Target, a DUF59 domain-containing protein from Nitrososphaerota: MDKEKVLDQIWENLSYVIDPEVGVSILDLNLVQKLELSDDGTVNIEVRMTTPACPAMLAYQLANDVVEALKKVPEVKKINFKLLDHYMADQINEAIKESLEEKPA

Starting nanobody (VHH): QVQLVESGGGLVQAGGSLRLSCGASGTISNILKMGWYRQASGKQRELVASIHGFGRINYADSVKGRFTISRDNAKNTVYLQMNSLKPEDTAVYYCKAMVAEYGRIAYYWGQGTQVTVSS

In silico complex, binder last:
């Protein structure tokens, strides 16, 4: 794959992800702490919350929106997502992992 | 504790329709997602459709265009409208809820409702 082109698409899609608490792009807030793309199409991404105690629904929504933005990139084959700086981060990370592994009908 | 009760299953001829309901009751604080799963005899349980608390809806490809998931927040009830039913839709259908409880996420399942589609 052309990793530079794929990374540009990933960053473009992430630019449309809005922090639901602040109403601003997660890129403008510098919330993406790690983004790595492997030759096999595996993405490792870490995203932090601005407010560790914000409602779990908002953190869950943000995590889902990041994952969905990555899924729109055809060359992305596997997503390893990690939410940082939230009191329920471990539980949300497990829920996202389980959702990515679910078998669709 | 949350209890989920499914209803609306039954026997229907191919091409027909059914509407499933899943009512949630008990100590309901924050439902992050509700969904419908199905399990045909001898097969693994599979996701059919889900609706997130923040509004996103997902469908399995095999049911897209035929099935519609919806929610009535006032009743804490999720529906699955199943149109153009096929024999391969025959399964036990289960409702699942993902609930944020302080410090943890809990998962609840209904008892299941049988859907049988005859050819």
């Amino acid at each position: 794959m052309d990793k530079e082109k794929v990374l540009d698409q990933i960053w473009e899609n992430l630019s449309y992800v809005i922090d639901p608490e602040v109403g601003v792009s997660i890129l403008d807030l510098n919330l993406v702490q790690k983004l790595e793309l492997s030759d096999d199409g595996t993405v490792n991404i870490e995203v932090r919350m601005t407010t560790p105690a914000c409602p779990a629904m908002l953190a869950y929504q943000l995590a889902n929106d990041v994952v969905e933005a990555l899924k729109k990139v055809p060359e992305v084959k596997k997503i390893n997502f990690k939410l940082l700086d939230h009191y329920m981060a471990d539980q949300i990370n497990e829920a996202i992992k389980e959702s990515l592994e679910e078998k669709p009908a | 504790q949350v209890q989920l009760v499914e209803s609306g299953g039954g026997l229907v001829q191919a091409g027909g329709s059914l509407r499933l309901s899943c009512g949630a009751s008990g100590t309901i604080s924050n439902i992050l997602k509700m969904g419908w799963y199905r399990q045909a005899s001898g097969k693994q349980r599979e996701l059919v459709a889900s609706i997130h608390g923040f509004g996103r809806i997902n469908y399995a490809d095999s049911v897209k265009g035929r099935f519609t998931i919806s929610r009535d927040n006032a009743k804490n009830t999720v529906y699955l409208q199943m149109n153009s039913l096929k024999p391969e839709d025959t399964a036990v259908y289960y409702c699942k809820a993902m609930v944020a409880e302080y410090g943890r996420i809990a998962y609840y399942w209904g008892q299941g409702t049988q859907v049988t589609v005859s050819s």

The site spans target helices bearing M57, Y60, Q61, N64, D65 and E68 on one side and M88 through S99 on the other, together with the target's C-terminal tail, E102 to A105. The nanobody's CDR1 and CDR2 meet the first group, CDR3 mainly the second, and the framework the tail.

Numbering is sequential along each chain rather than by an antibody scheme, and residues belong to the nanobody unless assigned to the target. Each variant is made from and compared with the template, the best design so far. All structures and binding effects are model predictions, and experiments might show otherwise.

## Variant 1

L32F/E101S/Y107G is predicted to impair binding severely. The nanobody adopts a different pose: in CDR1, L32 rests on target M57 and Y60, whereas F32 lies against target D8 and W11. In CDR3, S101 makes a backbone hydrogen bond to target S15, and G107 has no lasting contact. The phenyl ring may fit the original site poorly, but its effect is not isolated.

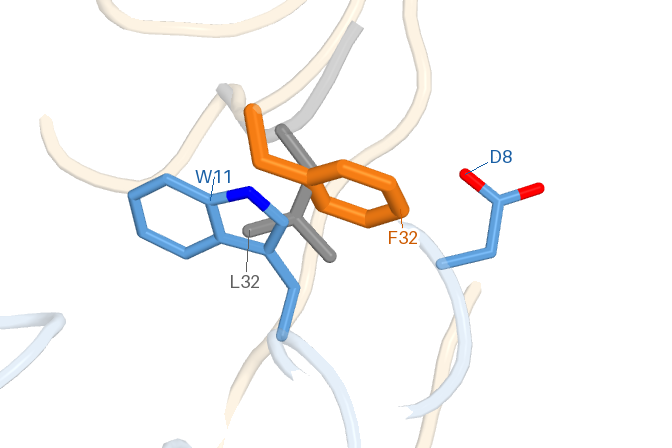
L32F near target D8 and W11, with the old binder laid onto the new pose (old side chain gray, new orange, target residues blue). These views use one predicted model apiece and draw its polar contacts as dashes; the discussion ignores those that don't recur across predictions.

## Variant 2

N30T/F54W leaves predicted binding essentially unchanged. T30 in CDR1 packs against target M57, and the larger W54 ring in CDR2 adds M57 to its target partners Y60, Q61 and N64. Losses elsewhere, including the hydrogen bond from H52 to target Y60, may offset these gains. The starting design remains the template.

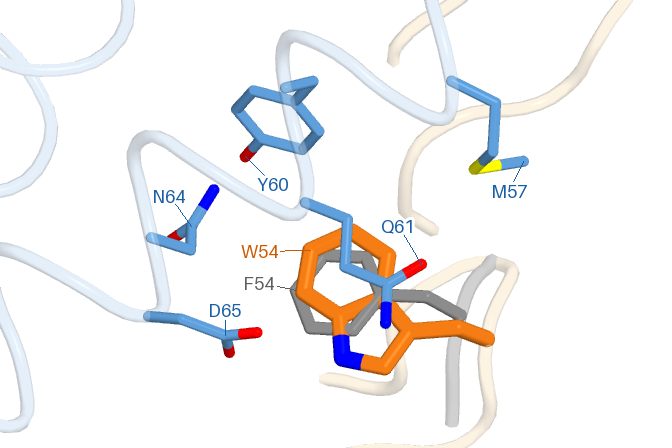
F54W beside target M57, Y60, Q61, N64 and D65.

## Variant 3

The CDR3 combination A100K/R104P/Y107L is computed to be strongly unfavorable. No reliable pose emerges, although the original residues only graze the target. A long lysine near target A56 or a proline constraining the loop could be responsible.

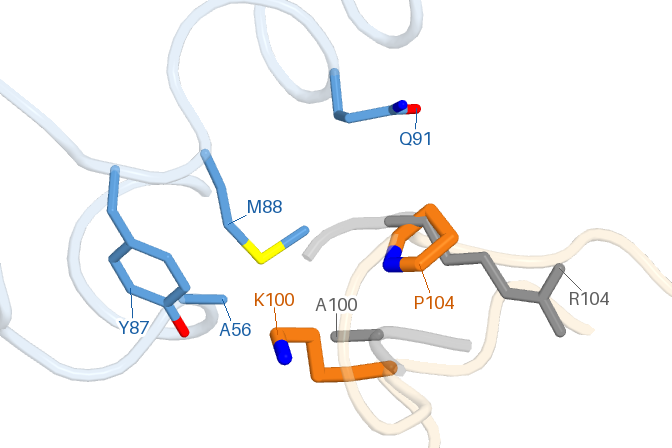
A100K and R104P near target A56, M88 and Q91, with the variant laid onto the earlier pose.

## Variant 4

N30I/R104F is predicted to impair binding. The pose shifts, placing I30 against target M88, while F104 only brushes target Q91. L32 loses target M57, and framework Y37 loses its hydrogen bond and packing with target E102. The added hydrophobic contact apparently does not repay these losses.

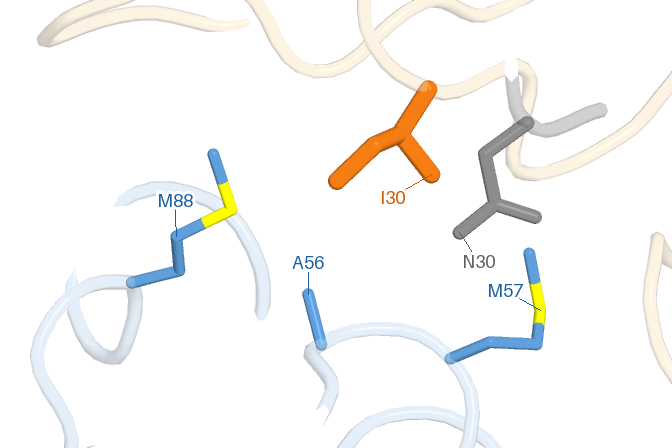
N30I with target A56, M57 and M88.

## Variant 5

With N30R/R56Q, the computed effect is highly unfavorable. R56 in CDR2 forms a salt bridge with target D65 and lies against target E68, an acidic patch that neutral glutamine cannot balance. The nanobody docks differently, with Q56 at target L7 and L37 and R30 paired with target D28. Either charge change could drive the move.

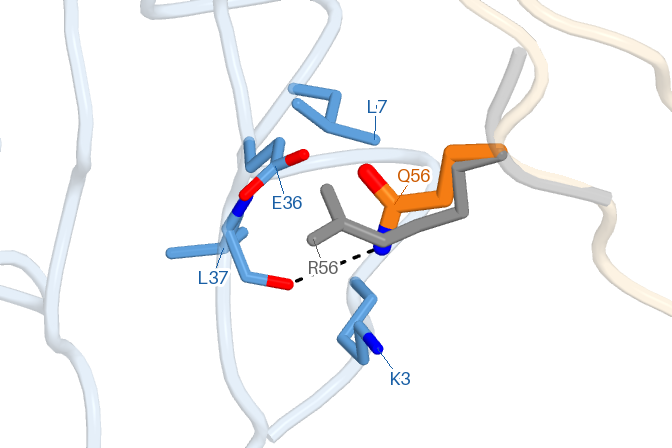
R56Q near target L7 and L37, with the old binder laid onto the new pose.

## Variant 6

N30M/G53F/Y107E is predicted to impair binding greatly, and its pose is uncertain. G53 in CDR2 sits beside target M57, possibly with no room for a ring. E107 would also bring a negative charge toward target E98.

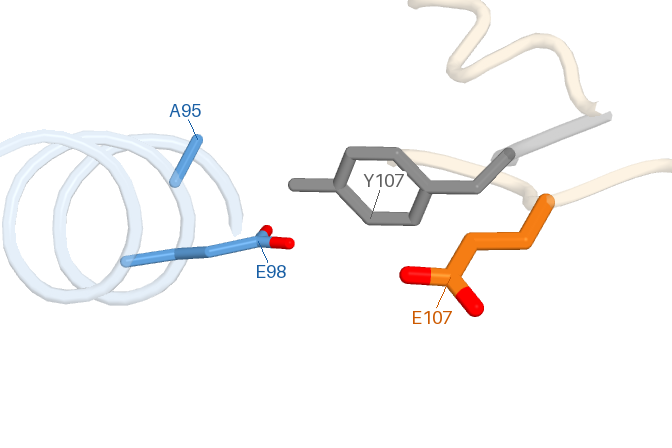
Y107E beside target A95 and E98.

## Variant 7

K33R/F54W is predicted to improve binding. In CDR1, K33 only skims target Y60, S99 and E102, whereas R33 forms a salt bridge with target E102, plausibly through the longer reach of its guanidinium group. W54 again picks up target M57, and G103 gains a backbone hydrogen bond to target Q91. Both of those contacts appeared in variant 2 without a net gain, which points to the arginine without proving it. This variant becomes the template.

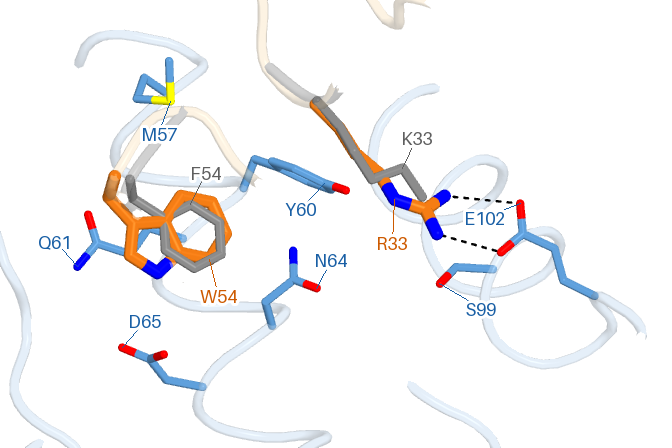
F54W and K33R with target M57, Y60, Q61, N64 and E102.

## Variant 8

H52L/Y107N is computed to be unfavorable. L52 in CDR2 packs against target Y60, Q61 and N64 but cannot form the histidine's hydrogen bond to target Y60. Its neighbor W54 loses target Y60 and N64, so the leucine seems to displace existing packing. N107 stays peripheral.

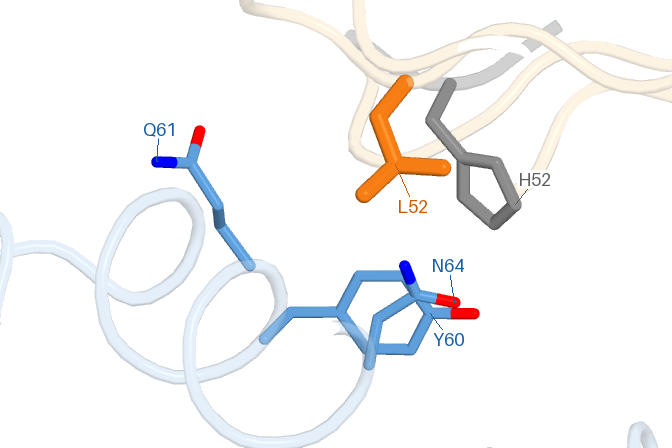
H52L against target Y60, Q61 and N64.

## Variant 9

For R33P/W54Y, the prediction is sharply impaired binding, with no dependable pose. Proline removes the charge that pairs with target E102 and may distort the backbone. Tyrosine keeps a ring at 54 but adds a hydroxyl, whose effect cannot be separated.

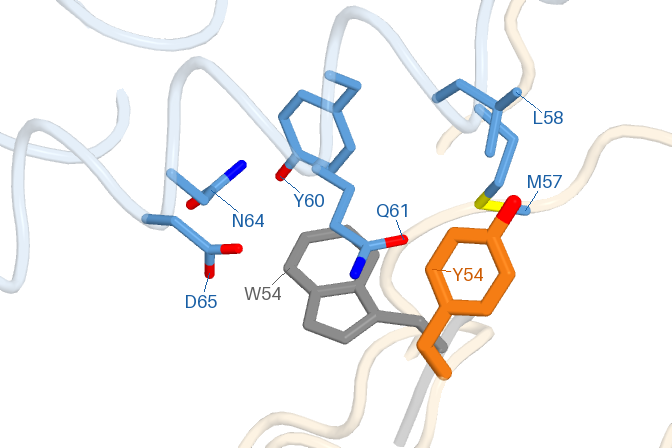
W54Y near target M57, Y60, Q61 and N64, with the variant laid onto the earlier pose.

## Variant 10

R33K/W54F/R104G is computed to be very unfavorable. F54 keeps the tryptophan's partners, but K33 lacks the salt bridge to target E102. The pose shifts as in variant 4, separating L32 from target M57 and Y37 from target E102. This sequence is the starting design plus R104G, so position 104 appears to help set the pose despite little direct contact, perhaps by shaping CDR3.

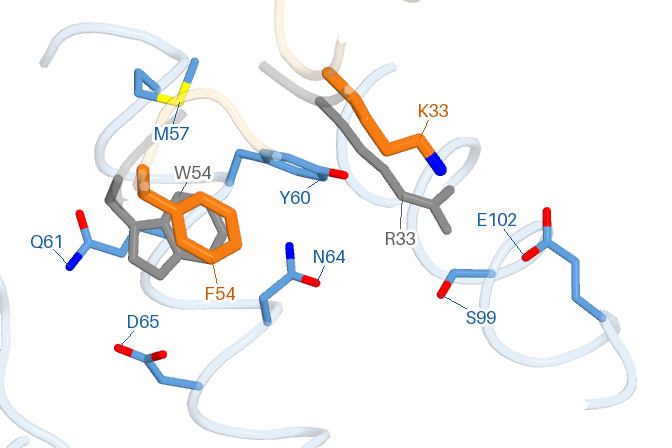
W54F and R33K with target M57, Y60, Q61, N64 and E102.

## Variant 11

I105L/Y107F is predicted to impair binding. I105 in CDR3 nestles among target M88, Q91 and I92, whereas L105 moves to target Q91, E94 and A95, leaving the methionine and isoleucine. F107 packs against target E98, and K96 gains salt bridges to target E98 and E102. These additions apparently do not compensate for the lost hydrophobic fit and G103 hydrogen bond.

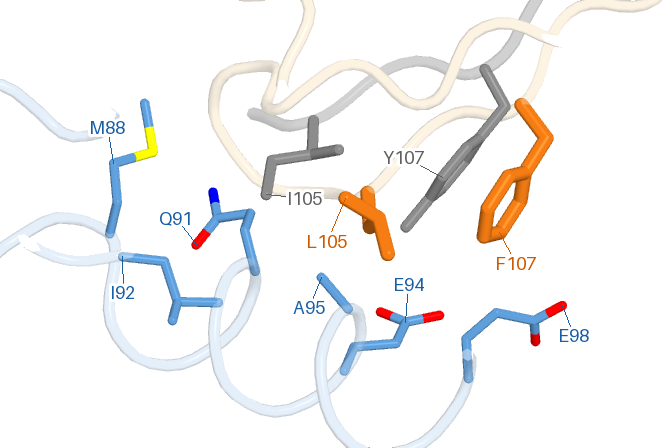
I105L and Y107F along target M88, Q91, I92, E94, A95 and E98.

## Variant 12

The double substitution R33H/W54H is computed to be strongly unfavorable, and the complex is not reliably placed. Histidine is shorter than arginine and mostly neutral, making it a poor partner for target E102. At 54, it offers a smaller, more polar ring to target M57 and Y60.

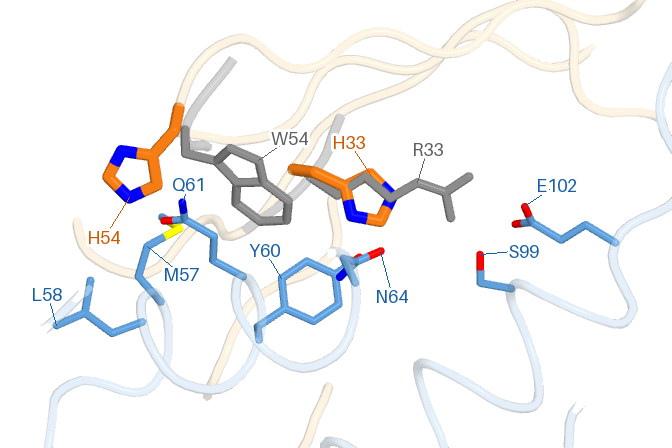
W54H and R33H near target M57, Y60 and E102, with the variant laid onto the earlier pose.

## Variant 13

H52N/R56Y/R104Y is predicted to impair binding severely. No pose is well supported. The mutations remove the ring that meets target Y60, the charge that pairs with target D65 and the arginine in CDR3, and any of these losses could matter.

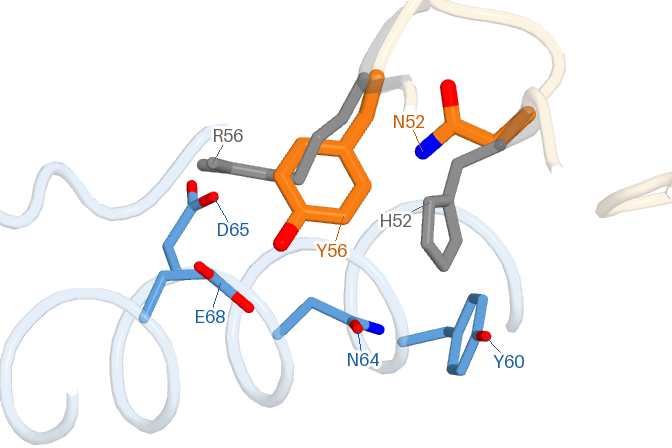
R56Y and H52N near target Y60, D65 and E68, with the variant laid onto the earlier pose.

## Variant 14

The computed effect of I31M/R104M/I105V is unfavorable. M31 in CDR1 and M104 remain as marginal as the residues they replace. V105, one carbon shorter than isoleucine, keeps target Q91 but loses target M88 and I92, as leucine did. This is the likeliest cause, although W54 also loses target M57.

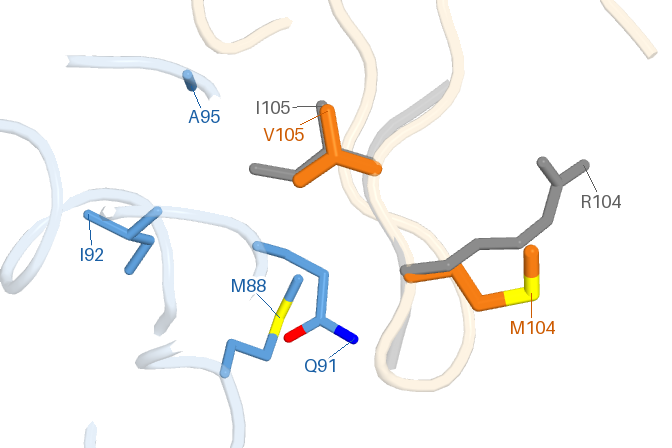
I105V and R104M with target M88, Q91, I92 and A95.

## Variant 15

G103I/R104Q/Y107G is computed to be about neutral, and the template is retained. I103 keeps the hydrogen bond to target Q91, which uses the backbone and needs no particular side chain. Q104 grazes the same residues as arginine, suggesting that a positive charge is unnecessary there. G107 gives up only faint contacts with target A95 and E98.

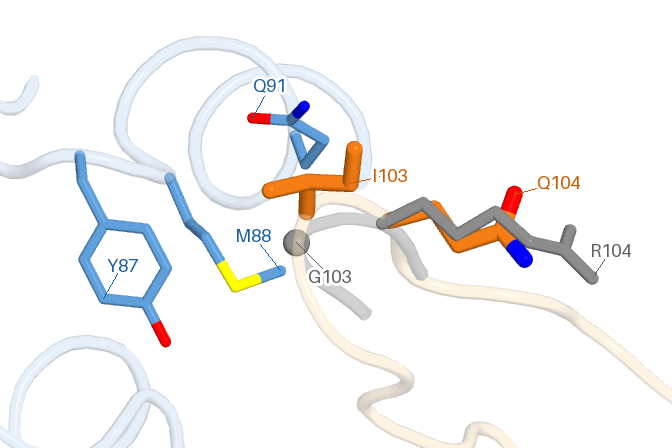
G103I and R104Q beside target Y87, M88 and Q91.

## Variant 16

W54F/A100S is predicted to impair binding greatly, leaving no credible pose. Phenylalanine packs well at 54 in the starting design, so suspicion falls on the serine hydroxyl near target A56. However, A100 makes little contact, and the interface does not explain so large an effect.

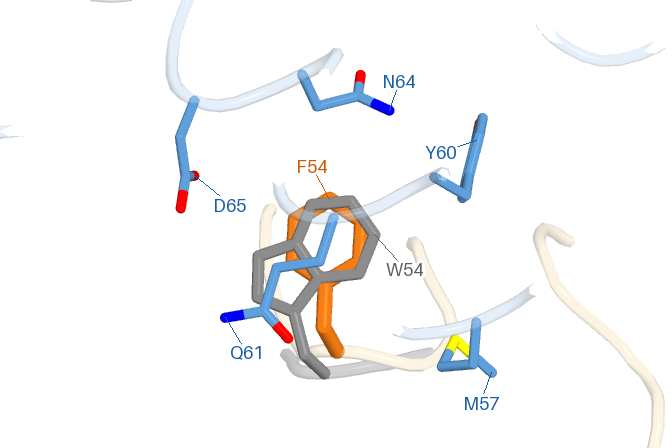
W54F with target M57, Y60, Q61, N64 and D65.

## Variant 17

L32I/G53D/Y107L is computed to be highly unfavorable, again without a settled pose. Isoleucine branches closer to the backbone than leucine and may fit target M57 and Y60 less well. D53 would put a charge beside the nonpolar target M57, where glycine takes up minimal space.

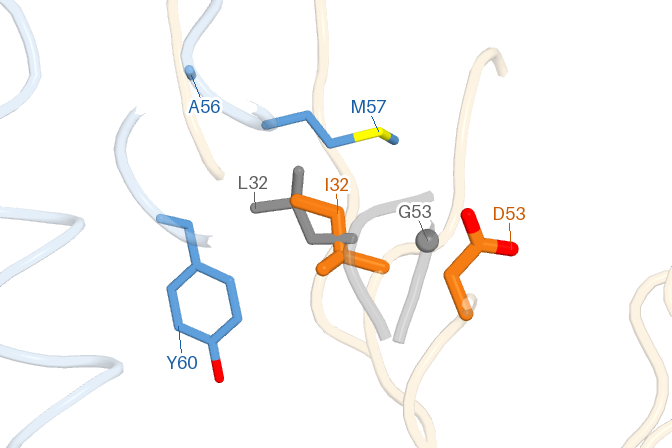
L32I and G53D near target A56, M57 and Y60.

## Variant 18

N30E/W54F/N58D is predicted to improve binding. N30 has no stable contact in the template, whereas E30 packs against target M57, presumably through its methylene groups. F54 retains all four of the tryptophan's partners, so the larger ring appears dispensable. D58 in CDR2 approaches target E68, a like-charge pairing that would normally repel. The contacts therefore explain the gain only partly, and no single mutation can be credited. This variant becomes the template.

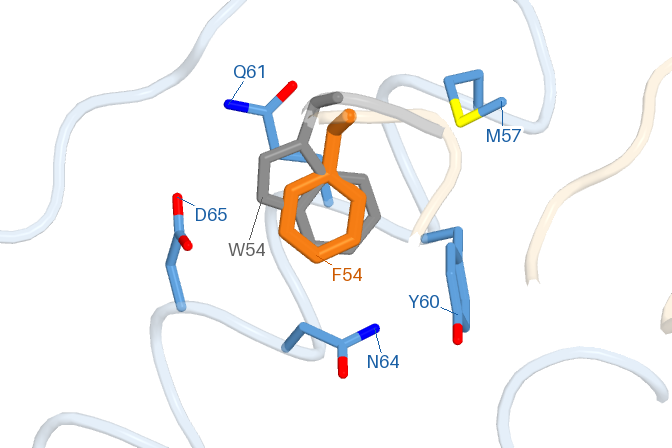
W54F against target M57, Y60, Q61, N64 and D65.

## Final design

Variant 18 is the best design overall. It differs from the start by N30E/K33R/N58D, has a confidently modelled interface and is predicted to bind far better.

Final sequence: QVQLVESGGGLVQAGGSLRLSCGASGTISEILRMGWYRQASGKQRELVASIHGFGRIDYADSVKGRFTISRDNAKNTVYLQMNSLKPEDTAVYYCKAMVAEYGRIAYYWGQGTQVTVSS

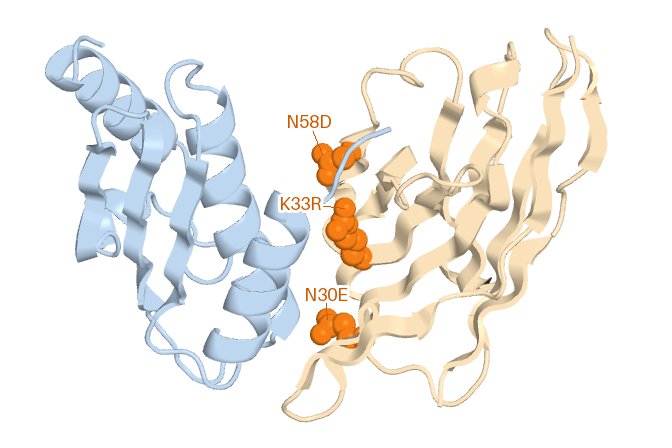
The final complex, with the target pale blue, the nanobody pale orange and side chains that differ from the start as orange spheres.

## What the predictions favor

On the target surface formed by M57, Y60, Q61 and N64, the predictions favor leucine at nanobody position 32, a hydrogen-bonding histidine at 52, and phenylalanine or tryptophan at 54. They favor arginine at 33 and 56, facing target E102 and D65 respectively. Isoleucine at 105 reaches target M88 and I92, which leucine and valine miss. The final design also keeps M98 against target Y60 and A95, and holds the target's tail through framework Y37, E46, L47, A60 and S62.

Positions 103 and 107 tolerate some change, and 104 keeps the pose with a long, flexible side chain such as arginine, glutamine or methionine. The predictions argue against glycine, proline or aromatics at 104, larger residues at G53 or A100, and loss of either salt-bridging arginine, although most of this evidence comes from combined mutations. New contacts are not favored when they come at the cost of the nanobody's hold on target M57, I92 or E102.